Target sequence: MVVTLIAAQSVDGFITRHDQPGSGFTSQADKHHFRTSLRDFDVRIMGATTYRVTRDITRRGLAANRLQVVMTRQPEAFRSDVVPGQLEFFDSQPDSLLSQLVSRGYQRCALLGGAQIHSLFLEAEAVDSLWLTIEPVLFGHGTHLIARTADIRLQLLSSEALSADTLLLKYQVVRT

Starting binder sequence: GDDFEEYLEKFLKKLSEEFDEYLEENGDEIDEDFYDWLFDFLYGYFSPFDDGDEDFFNEEFFDEALKRFKEKLKNR

Predicted complex (target, then binder):
Amino acid sequence: MVVTLIAAQSVDGFITRHDQPGSGFTSQADKHHFRTSLRDFDVRIMGATTYRVTRDITRRGLAANRLQVVMTRQPEAFRSDVVPGQLEFFDSQPDSLLSQLVSRGYQRCALLGGAQIHSLFLEAEAVDSLWLTIEPVLFGHGTHLIARTADIRLQLLSSEALSADTLLLKYQVVRT
Amino acid sequence: GDDFEEYLEKFLKKLSEEFDEYLEENGDEIDEDFYDWLFDFLYGYFSPFDDGDEDFFNEEFFDEALKRFKEKLKNR
Repeated sequence: MVVTLIAAQSVDGFITRHDQPGSGFTSQADKHHFRTSLRDFDVRIMGATTYRVTRDITRRGLAANRLQVVMTRQPEAFRSDVVPGQLEFFDSQPDSLLSQLVSRGYQRCALLGGAQIHSLFLEAEAVDSLWLTIEPVLFGHGTHLIARTADIRLQLLSSEALSADTLLLKYQVVRT
Repeated sequence: GDDFEEYLEKFLKKLSEEFDEYLEENGDEIDEDFYDWLFDFLYGYFSPFDDGDEDFFNEEFFDEALKRFKEKLKNR
């Protein structure tokens, strides 16, 4: 299984504009890239808060050929939401979850955010690649891509312009 | 006191009301691309913050999120 972390940030490394809510700063080119890229993964992983706020949309967009996984400490609270093979809830460590998904035949996983989920999977050495959109802004303050101190090495696989001023970088995570 | 669960529940109730009202008025215009479009908005708005970092999700945050959701629906 290949696990890809997909995110967008400012040039100086922030996934939020200061303390303001959301990623409203991201370009339409990034939003299009995000939507089209998600179609290429057979698993999406998100956190419980992200699911709760997107619940109605996520449930209306369920598809038989992709699994949406919600990580939560209380999967029983979502029992009525379960759609086997399409929407499932887990209180598992990344390694255990990914081993289960591999045994079920899943191959390409999109790791959605946020920063705590990013750090959790990076610390478990469970992220294989990083697709990072760089937006042409400097914020000087905000939420970082990862929540905890890390020393993770990356190898550049490709770079491309999504638009005149927005860059997409694809990295492989170098393990060990 | 103010807490994350109270604000989230209030936000979700109002979000559901706005969404249901929109569907009632525009149901024939809903397609698969519409749901992808809204998911992208809500995901983008909330995903930068950690699920376990509730201090970022104060009342002002949710009020602004609802305002932008309503604007997003208007511009469809």

The target was a bacterial bifunctional deaminase-reductase C-terminal domain-containing protein from Verrucomicrobiota, and the design was a 76-residue minibinder. The site on the target combined a largely nonpolar surface (Phe34, Met46, Val53, Thr54, Ile57, Leu112) with several arginines and with exposed backbone around Ser23, Thr49 and Gly114. The binder met it mainly through helix 2 and the following loop, supported by helix 1.

All structures and effects described here were predicted, and none was measured. Each round mutated the reference, the best design so far, and its mutations were carried forward only if the variant replaced it.

Round 1 tried L12I+Y43Q, and according to the prediction this variant bound better than the starting design. In helix 1, binder Ile12 lay against target Arg52, where leucine had met Val53. In helix 2, binder Gln43 kept the contact with target Phe34 but gave up tyrosine's packing on Thr50 and Leu112 and its hydrogen bond to the Gly113 backbone. Binder Asp50 moved from the backbone of target Ala115 to that of Thr49, which may have compensated. Both mutations were kept.

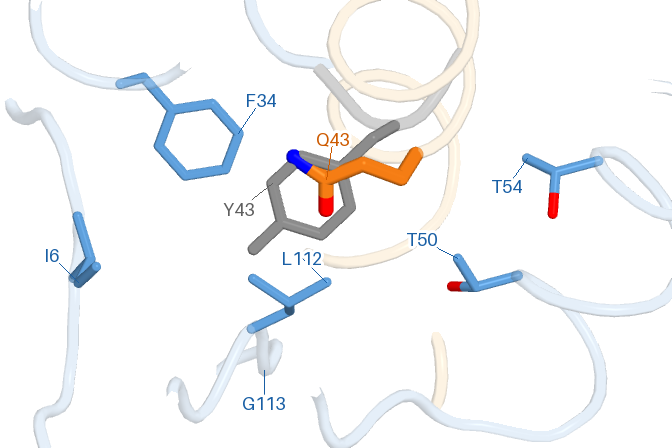
Y43Q near target Phe34, Thr50 and Leu112, with the old side chain gray, the new one orange and target residues blue. Throughout, dashed lines are the polar contacts of just the one model drawn; the discussion ignores those that don't recur across predictions.

In round 2, E5I+L38I+L42R was expected to weaken binding severely. The variant could not be placed on the target reliably. In the reference, binder Glu5 had paired with target Arg52, while Leu38 and Leu42 of binder helix 2 covered target Ile57. Arginine at position 42 plausibly pushed a charge into nonpolar packing, though its effect was not isolated.

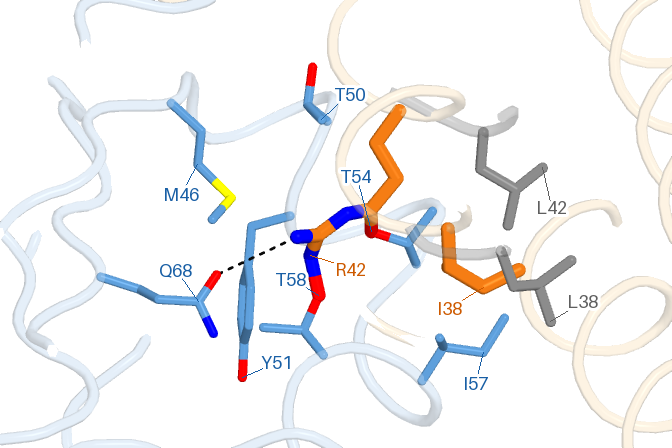
L42R and L38I beside target Thr54 and Ile57.

In round 3, D33E+G44H+Y45E+R68Y, when placed in the reference, shifted predicted binding very unfavorably. No dependable complex emerged. Binder Gly44 and Tyr45 had bonded backbone to backbone with target Ser23 and Gly22, and the tyrosine had rested on target Pro21. So close an approach may have left little room for histidine. Binder Asp33's salt bridge to target Arg39 was also at stake, whereas binder Arg68 had only grazed the target.

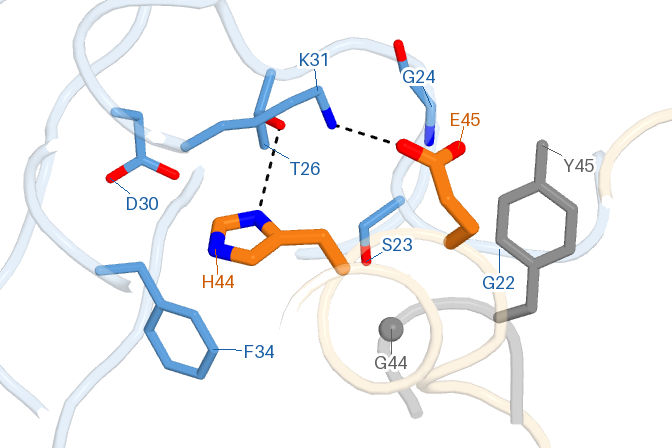
G44H and Y45E near target Gly22, Ser23 and Gly24.

What I30V+D40V+S47A did in round 4 was boost predicted binding greatly. Binder Val40, in helix 2, lay against target Phe34 and Arg35 as aspartate had, and a nonpolar group probably suited the aromatic ring better. Binder Ala47 lost serine's side-chain hydrogen bonds to target Gly113 and Gly114 but held the backbone bond to Gly114. Binder Asp33 gained a salt bridge to target Arg35, and loop position 30 made no lasting contact. All three mutations were carried forward.

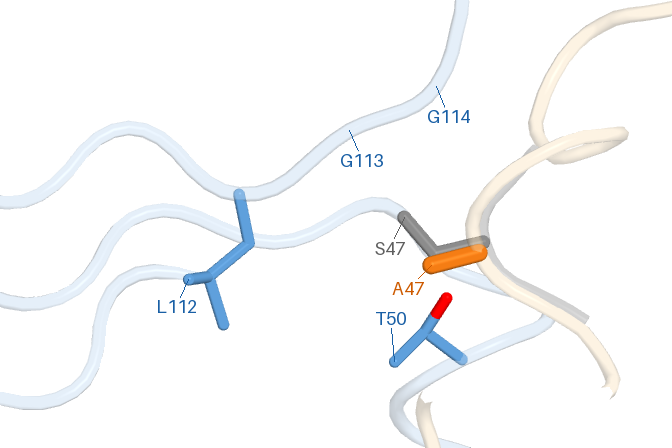
S47A beside target Gly113 and Gly114.

The round 5 variant, E5R+F39W+A47M, was computed to bind far less tightly than the reference. Its placement was uncertain, leaving only the old contacts as clues. Binder Phe39 had nestled among target Leu38, Met46, Thr54 and Leu112, and binder Ala47 against target Gly114, so larger side chains may have crowded both spots. E5R also put a positive charge where glutamate had paired with target Arg52.

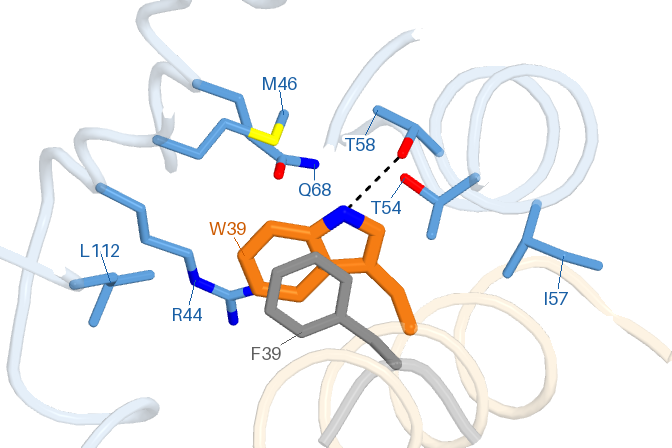
F39W among target Met46, Thr54 and Leu112.

Round 6 tried E9S+G44S+F46L+F69L, which according to the prediction bound far worse than the reference. Binder Ser9 lost the helix 1 salt bridge to target Arg52, and binder Leu69 lost a faint contact with target Ile57. Binder Ser44 added a backbone bond to target Gly24 and binder Leu46 still met target Val53, but binder Ala47 let go of target Gly114. The end of helix 2 may have been seated less well.

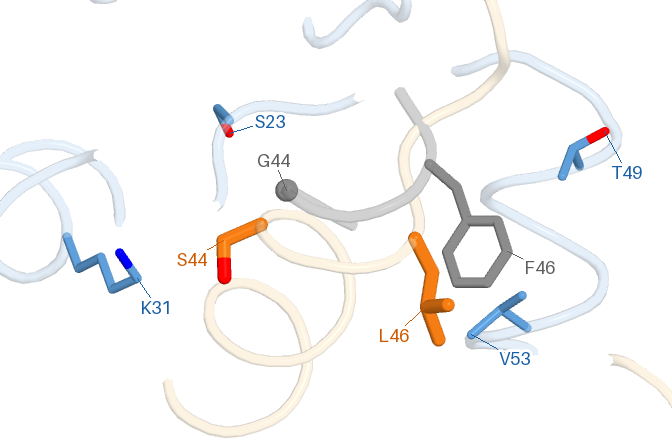
G44S and F46L with target Ser23, Thr49 and Val53.

In round 7, L38Q+G44L+A47N was expected to weaken binding sharply. No trustworthy arrangement of the complex was found. Binder position 38, which had covered target Ile57, became polar, and the small binder residues next to target Ser23 and Gly114 both grew. Crowding at these backbone contacts was again a plausible cause.

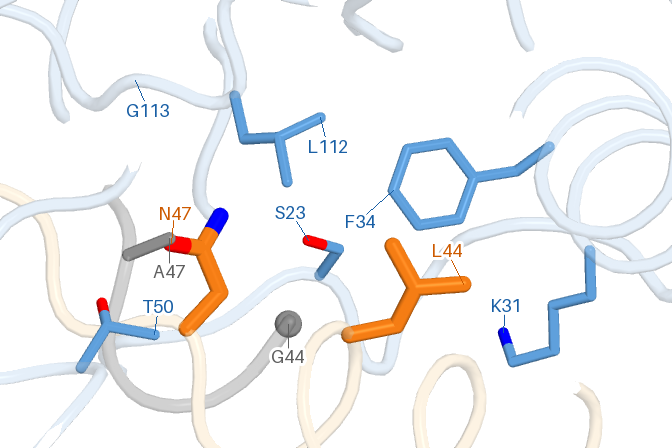
A47N and G44L near target Ser23, Phe34 and Gly113.

In round 8, introducing D20T+L42V+F56L shifted modelled binding strongly for the worse. The variant had no convincing position on the target. Previously, binder Asp20 had paired with target Arg60, despite lying near the like-charged Asp56. Binder Leu42 had met target Thr54, and binder Phe56 target Asp19. Valine is shorter than leucine and less suited to a helix, so it may have loosened helix 2.

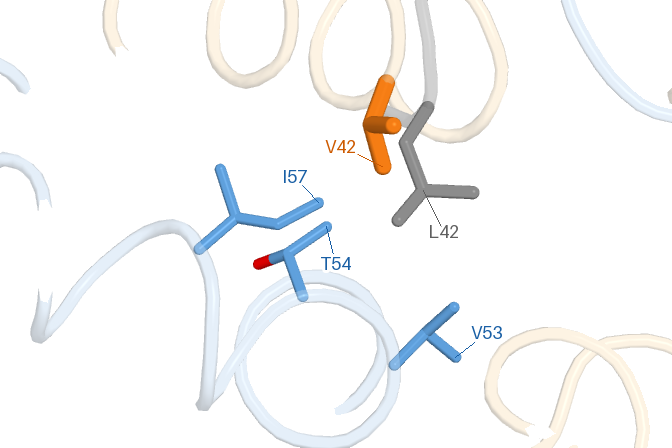
L42V beside target Val53, Thr54 and Ile57.

What L38I+F46L did in round 9, basically, was reduce predicted binding a great deal. The new helix 2 side chains still touched target Ile57 and Val53, respectively. Binder Pro48 lost a backbone bond to target Ala115, while binder Gln43 gained a bond to the backbone of target Leu112. These modest changes did not explain the size of the drop, although side-chain shape may have mattered.

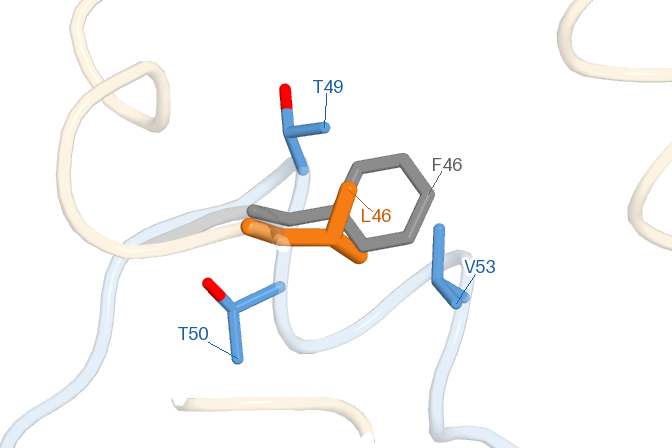
F46L near target Thr49, Thr50 and Val53.

The round 10 variant, D36Q+D50Q+D51H, was predicted to bind much less tightly than the reference. Binder Gln36 had a hydrogen bond to target Arg44 in place of salt bridges to Arg44 and Arg66. In the binder loop, Gln50 still bonded to target Thr50 but lost aspartate's hold on the backbone of Thr49 and Thr50. Binder His51 traded a salt bridge with target Arg73 for contact with Gln116. Carboxylates suit both arginines and backbone NH groups, so removing them was a likely cost.

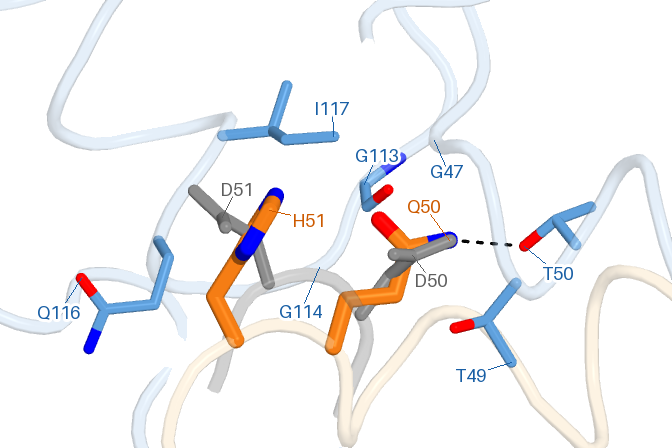
D50Q and D51H with target Thr49, Thr50 and Gln116.

Round 11 tried F11N+L23Y+D50N, and by the prediction it bound far worse than the reference. Its contacts could not be read with confidence. In helix 1, binder Phe11 had covered target Val53, and binder Leu23 had leaned on target Arg60. Asparagine removed both the ring at position 11 and the charge at position 50, and either loss could have contributed.

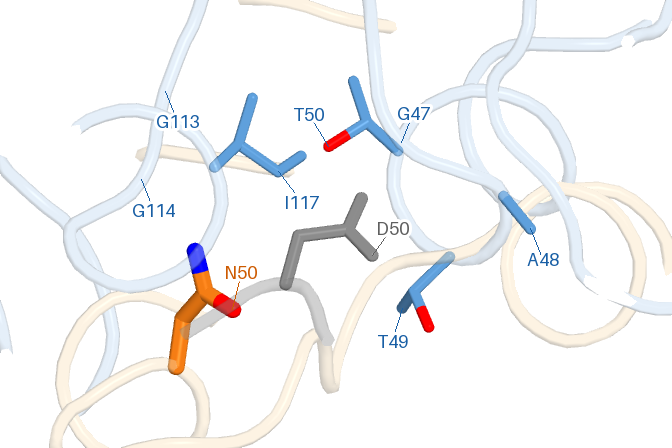
D50N near target Ala48, Thr49 and Thr50, with the variant laid onto the earlier design's pose.

In round 12, D28N+D36E+D51G was expected to improve binding. Binder Glu36 kept the salt bridges to target Arg44 and Arg66, perhaps reaching them more comfortably than aspartate. Binder Gly51 gave up the pairing with target Arg73 and only brushed Gln116, while binder Asn28 had no stable partner. The contacts offered no clear reason for the gain. This variant became the reference.

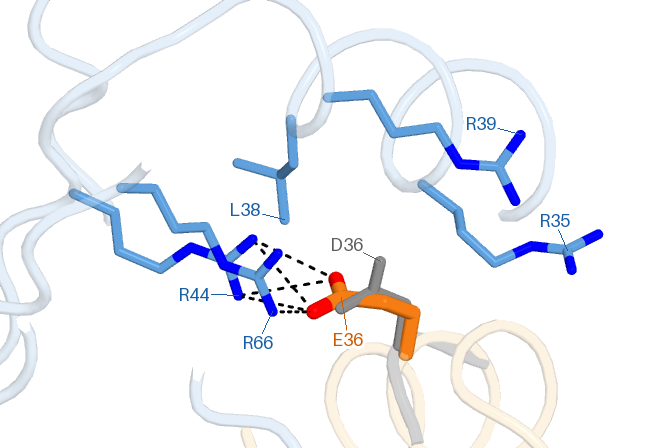
D36E among target Arg35, Arg44 and Arg66.

In round 13, F39V+Y45V+P48Y, when placed in the reference, moved computed binding far in the unfavorable direction. The bound geometry was left unresolved. Valine probably could not fill binder Phe39's place among target Met46, Thr54 and Leu112. The binder also lost the ring that had covered target Pro21, and its Tyr48 may have been too bulky beside target Ile15 and Thr16.

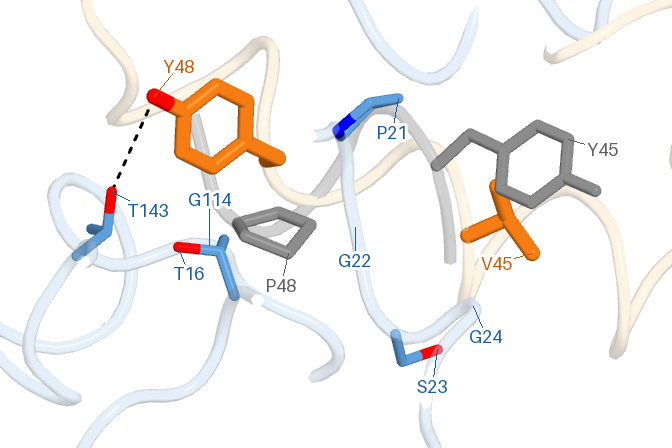
P48Y and Y45V near target Thr16, Pro21 and Gly22.

What E6K+Y35L+W37E did in round 14 was strengthen predicted binding. Binder Leu35 preserved tyrosine's contacts with target Ile57 and Arg60, suggesting that no ring was needed there. Binder Glu37 only skimmed target Arg35, where tryptophan had packed, though its charge may have suited the basic surroundings. Binder position 6 stayed out of the interface, while binder Asn28 and Val30 gained contact with target Arg60. All three mutations were retained.

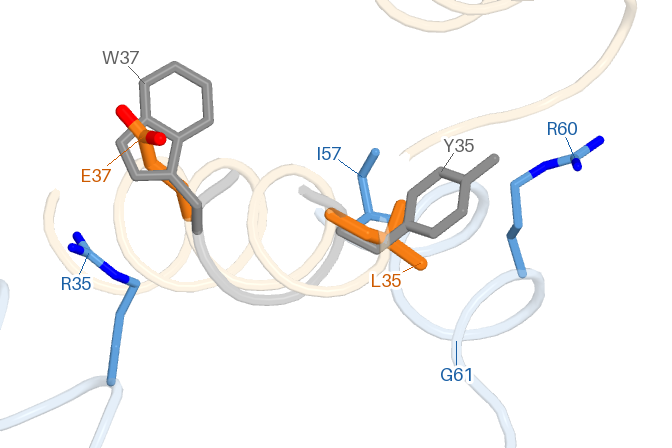
Y35L and W37E with target Arg35, Ile57 and Arg60.

The round 15 variant, E9D+E36D+F41D, was modelled as binding far less tightly than the reference. The shortened binder acids at positions 9 and 36 lost their salt bridges to target Arg52 and Arg44. Binder Asp41 paired with target Arg35, whereas phenylalanine had just reached target Ser23. The binder shifted, and its Val40 and Gln43 left target Phe34. Since earlier references had tolerated Asp36, the cause more likely lay in the other mutations or in the combination.

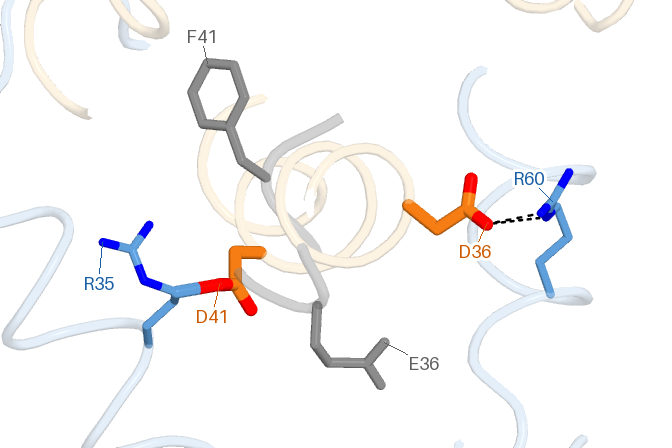
E36D and F41D near target Arg35 and Arg60, with the old binder laid onto the new pose.

Round 16 tried P48E+F49A+F56G+F61Y, which according to the prediction bound better than the reference. The end of helix 2 left target Ile15 and Thr16. Binder Glu48 now lay on target Gly114 and bonded to the Ala115 backbone, and binder Ala49 met target Thr49. Binder Gly56 lost the contact with target Asp19, but Tyr61 in binder helix 3 added a bond to the backbone of target Pro21, as binder Asp50 did to that of target Ala48. The added hydrogen bonding may have outweighed the lost packing, and the set was carried forward.

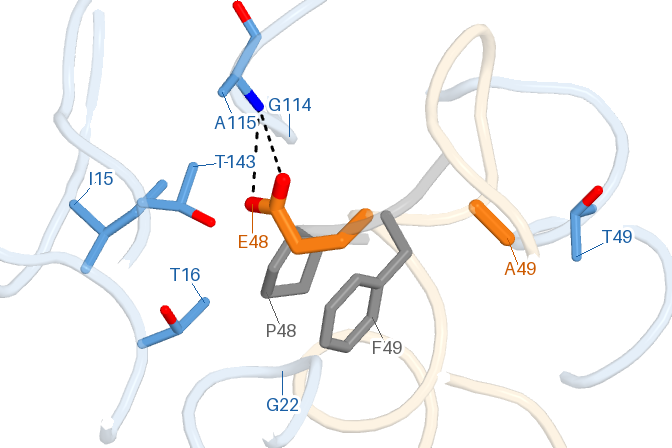
P48E and F49A with target Thr16, Thr49, Gly114 and Ala115.

In round 17, Q43Y+D50Q+F57M was expected to weaken binding. Binder Tyr43 regained its contacts with target Leu112 and Gly113, and binder Met57 stayed on target Pro21. Binder Gln50, however, lost aspartate's hydrogen bonds to target Ala48, Thr49 and Thr50. That loss seemed the likeliest cause, consistent with the other replacements of Asp50.

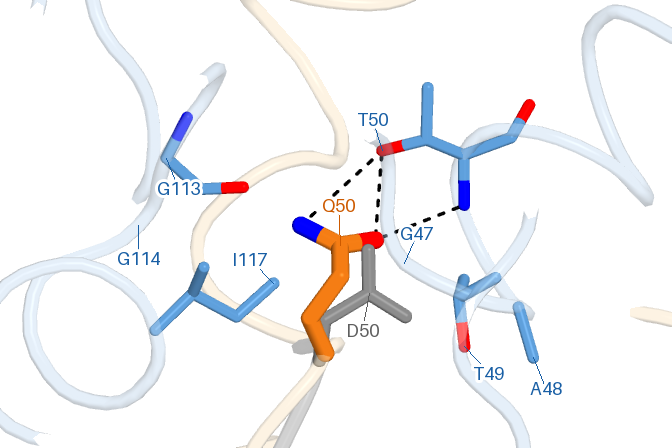
D50Q beside target Gly47, Ala48, Thr49 and Thr50.

In round 18, adding E5W+Q43N+Y61M to the reference shifted predicted binding unfavorably. Binder Trp5 could not form the salt bridge to target Arg52, and the shorter binder Asn43 kept target Thr50 but no longer reached Phe34. Binder Met61 touched target Gln20 and Pro21 without tyrosine's hydrogen bond. Any of these losses could have counted.

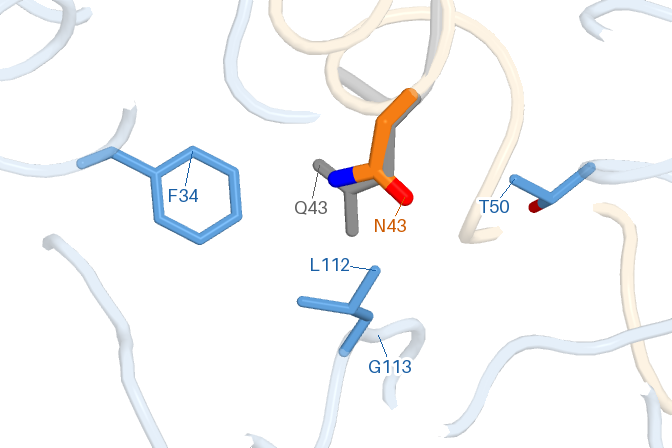
Q43N near target Phe34 and Thr50.

The best design overall was the round 16 variant, which combined the mutations of rounds 1, 4, 12, 14 and 16 and was predicted to bind far better than the start.

Final binder sequence: GDDFEKYLEKFIKKLSEEFDEYLEENGNEVDEDFLEELFVFLQGYFAEADGGDEDGFNEEYFDEALKRFKEKLKNR

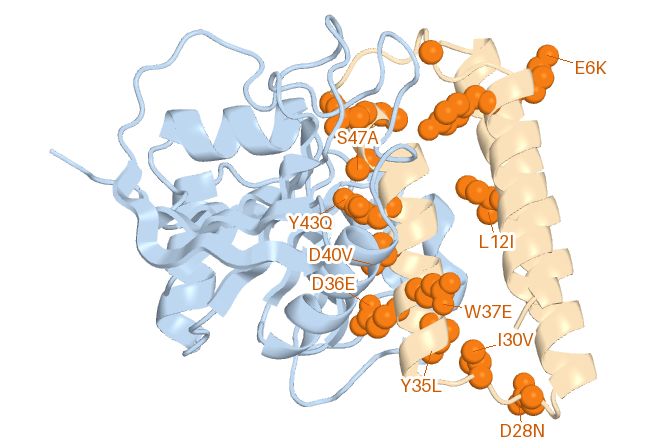
The whole final complex, with the target pale blue, the binder pale orange and side chains that differ from the start as orange spheres.

Because mutations always came in groups, preferences at single positions remained inferences. The predictions favored a closely fitted nonpolar face on binder helix 2: Phe39 against target Met46 and Leu112, and binder Leu35, Leu38, Leu42 and Phe46 along target Val53, Thr54 and Ile57. Binder Val40 and Gln43 covered target Phe34, and binder Phe11 and Phe19 extended the packing from helix 1. Small binder residues, Gly44 and Ala47, were favored where the backbones met. So were polar side chains able to bond to target backbone, above all binder Asp50 at target Ala48 to Thr50, along with binder Glu48 and Tyr61. Acids at binder positions 5, 9, 33 and 36 suited the target's arginines.

The predictions disfavored variants that enlarged binder positions 44 or 47, resized Phe39, replaced Asp50 with an amide or broke the salt bridges to target Arg52 and Arg44. Even conservative nonpolar swaps at binder positions 38, 42 and 46 appeared only in variants predicted to bind far worse.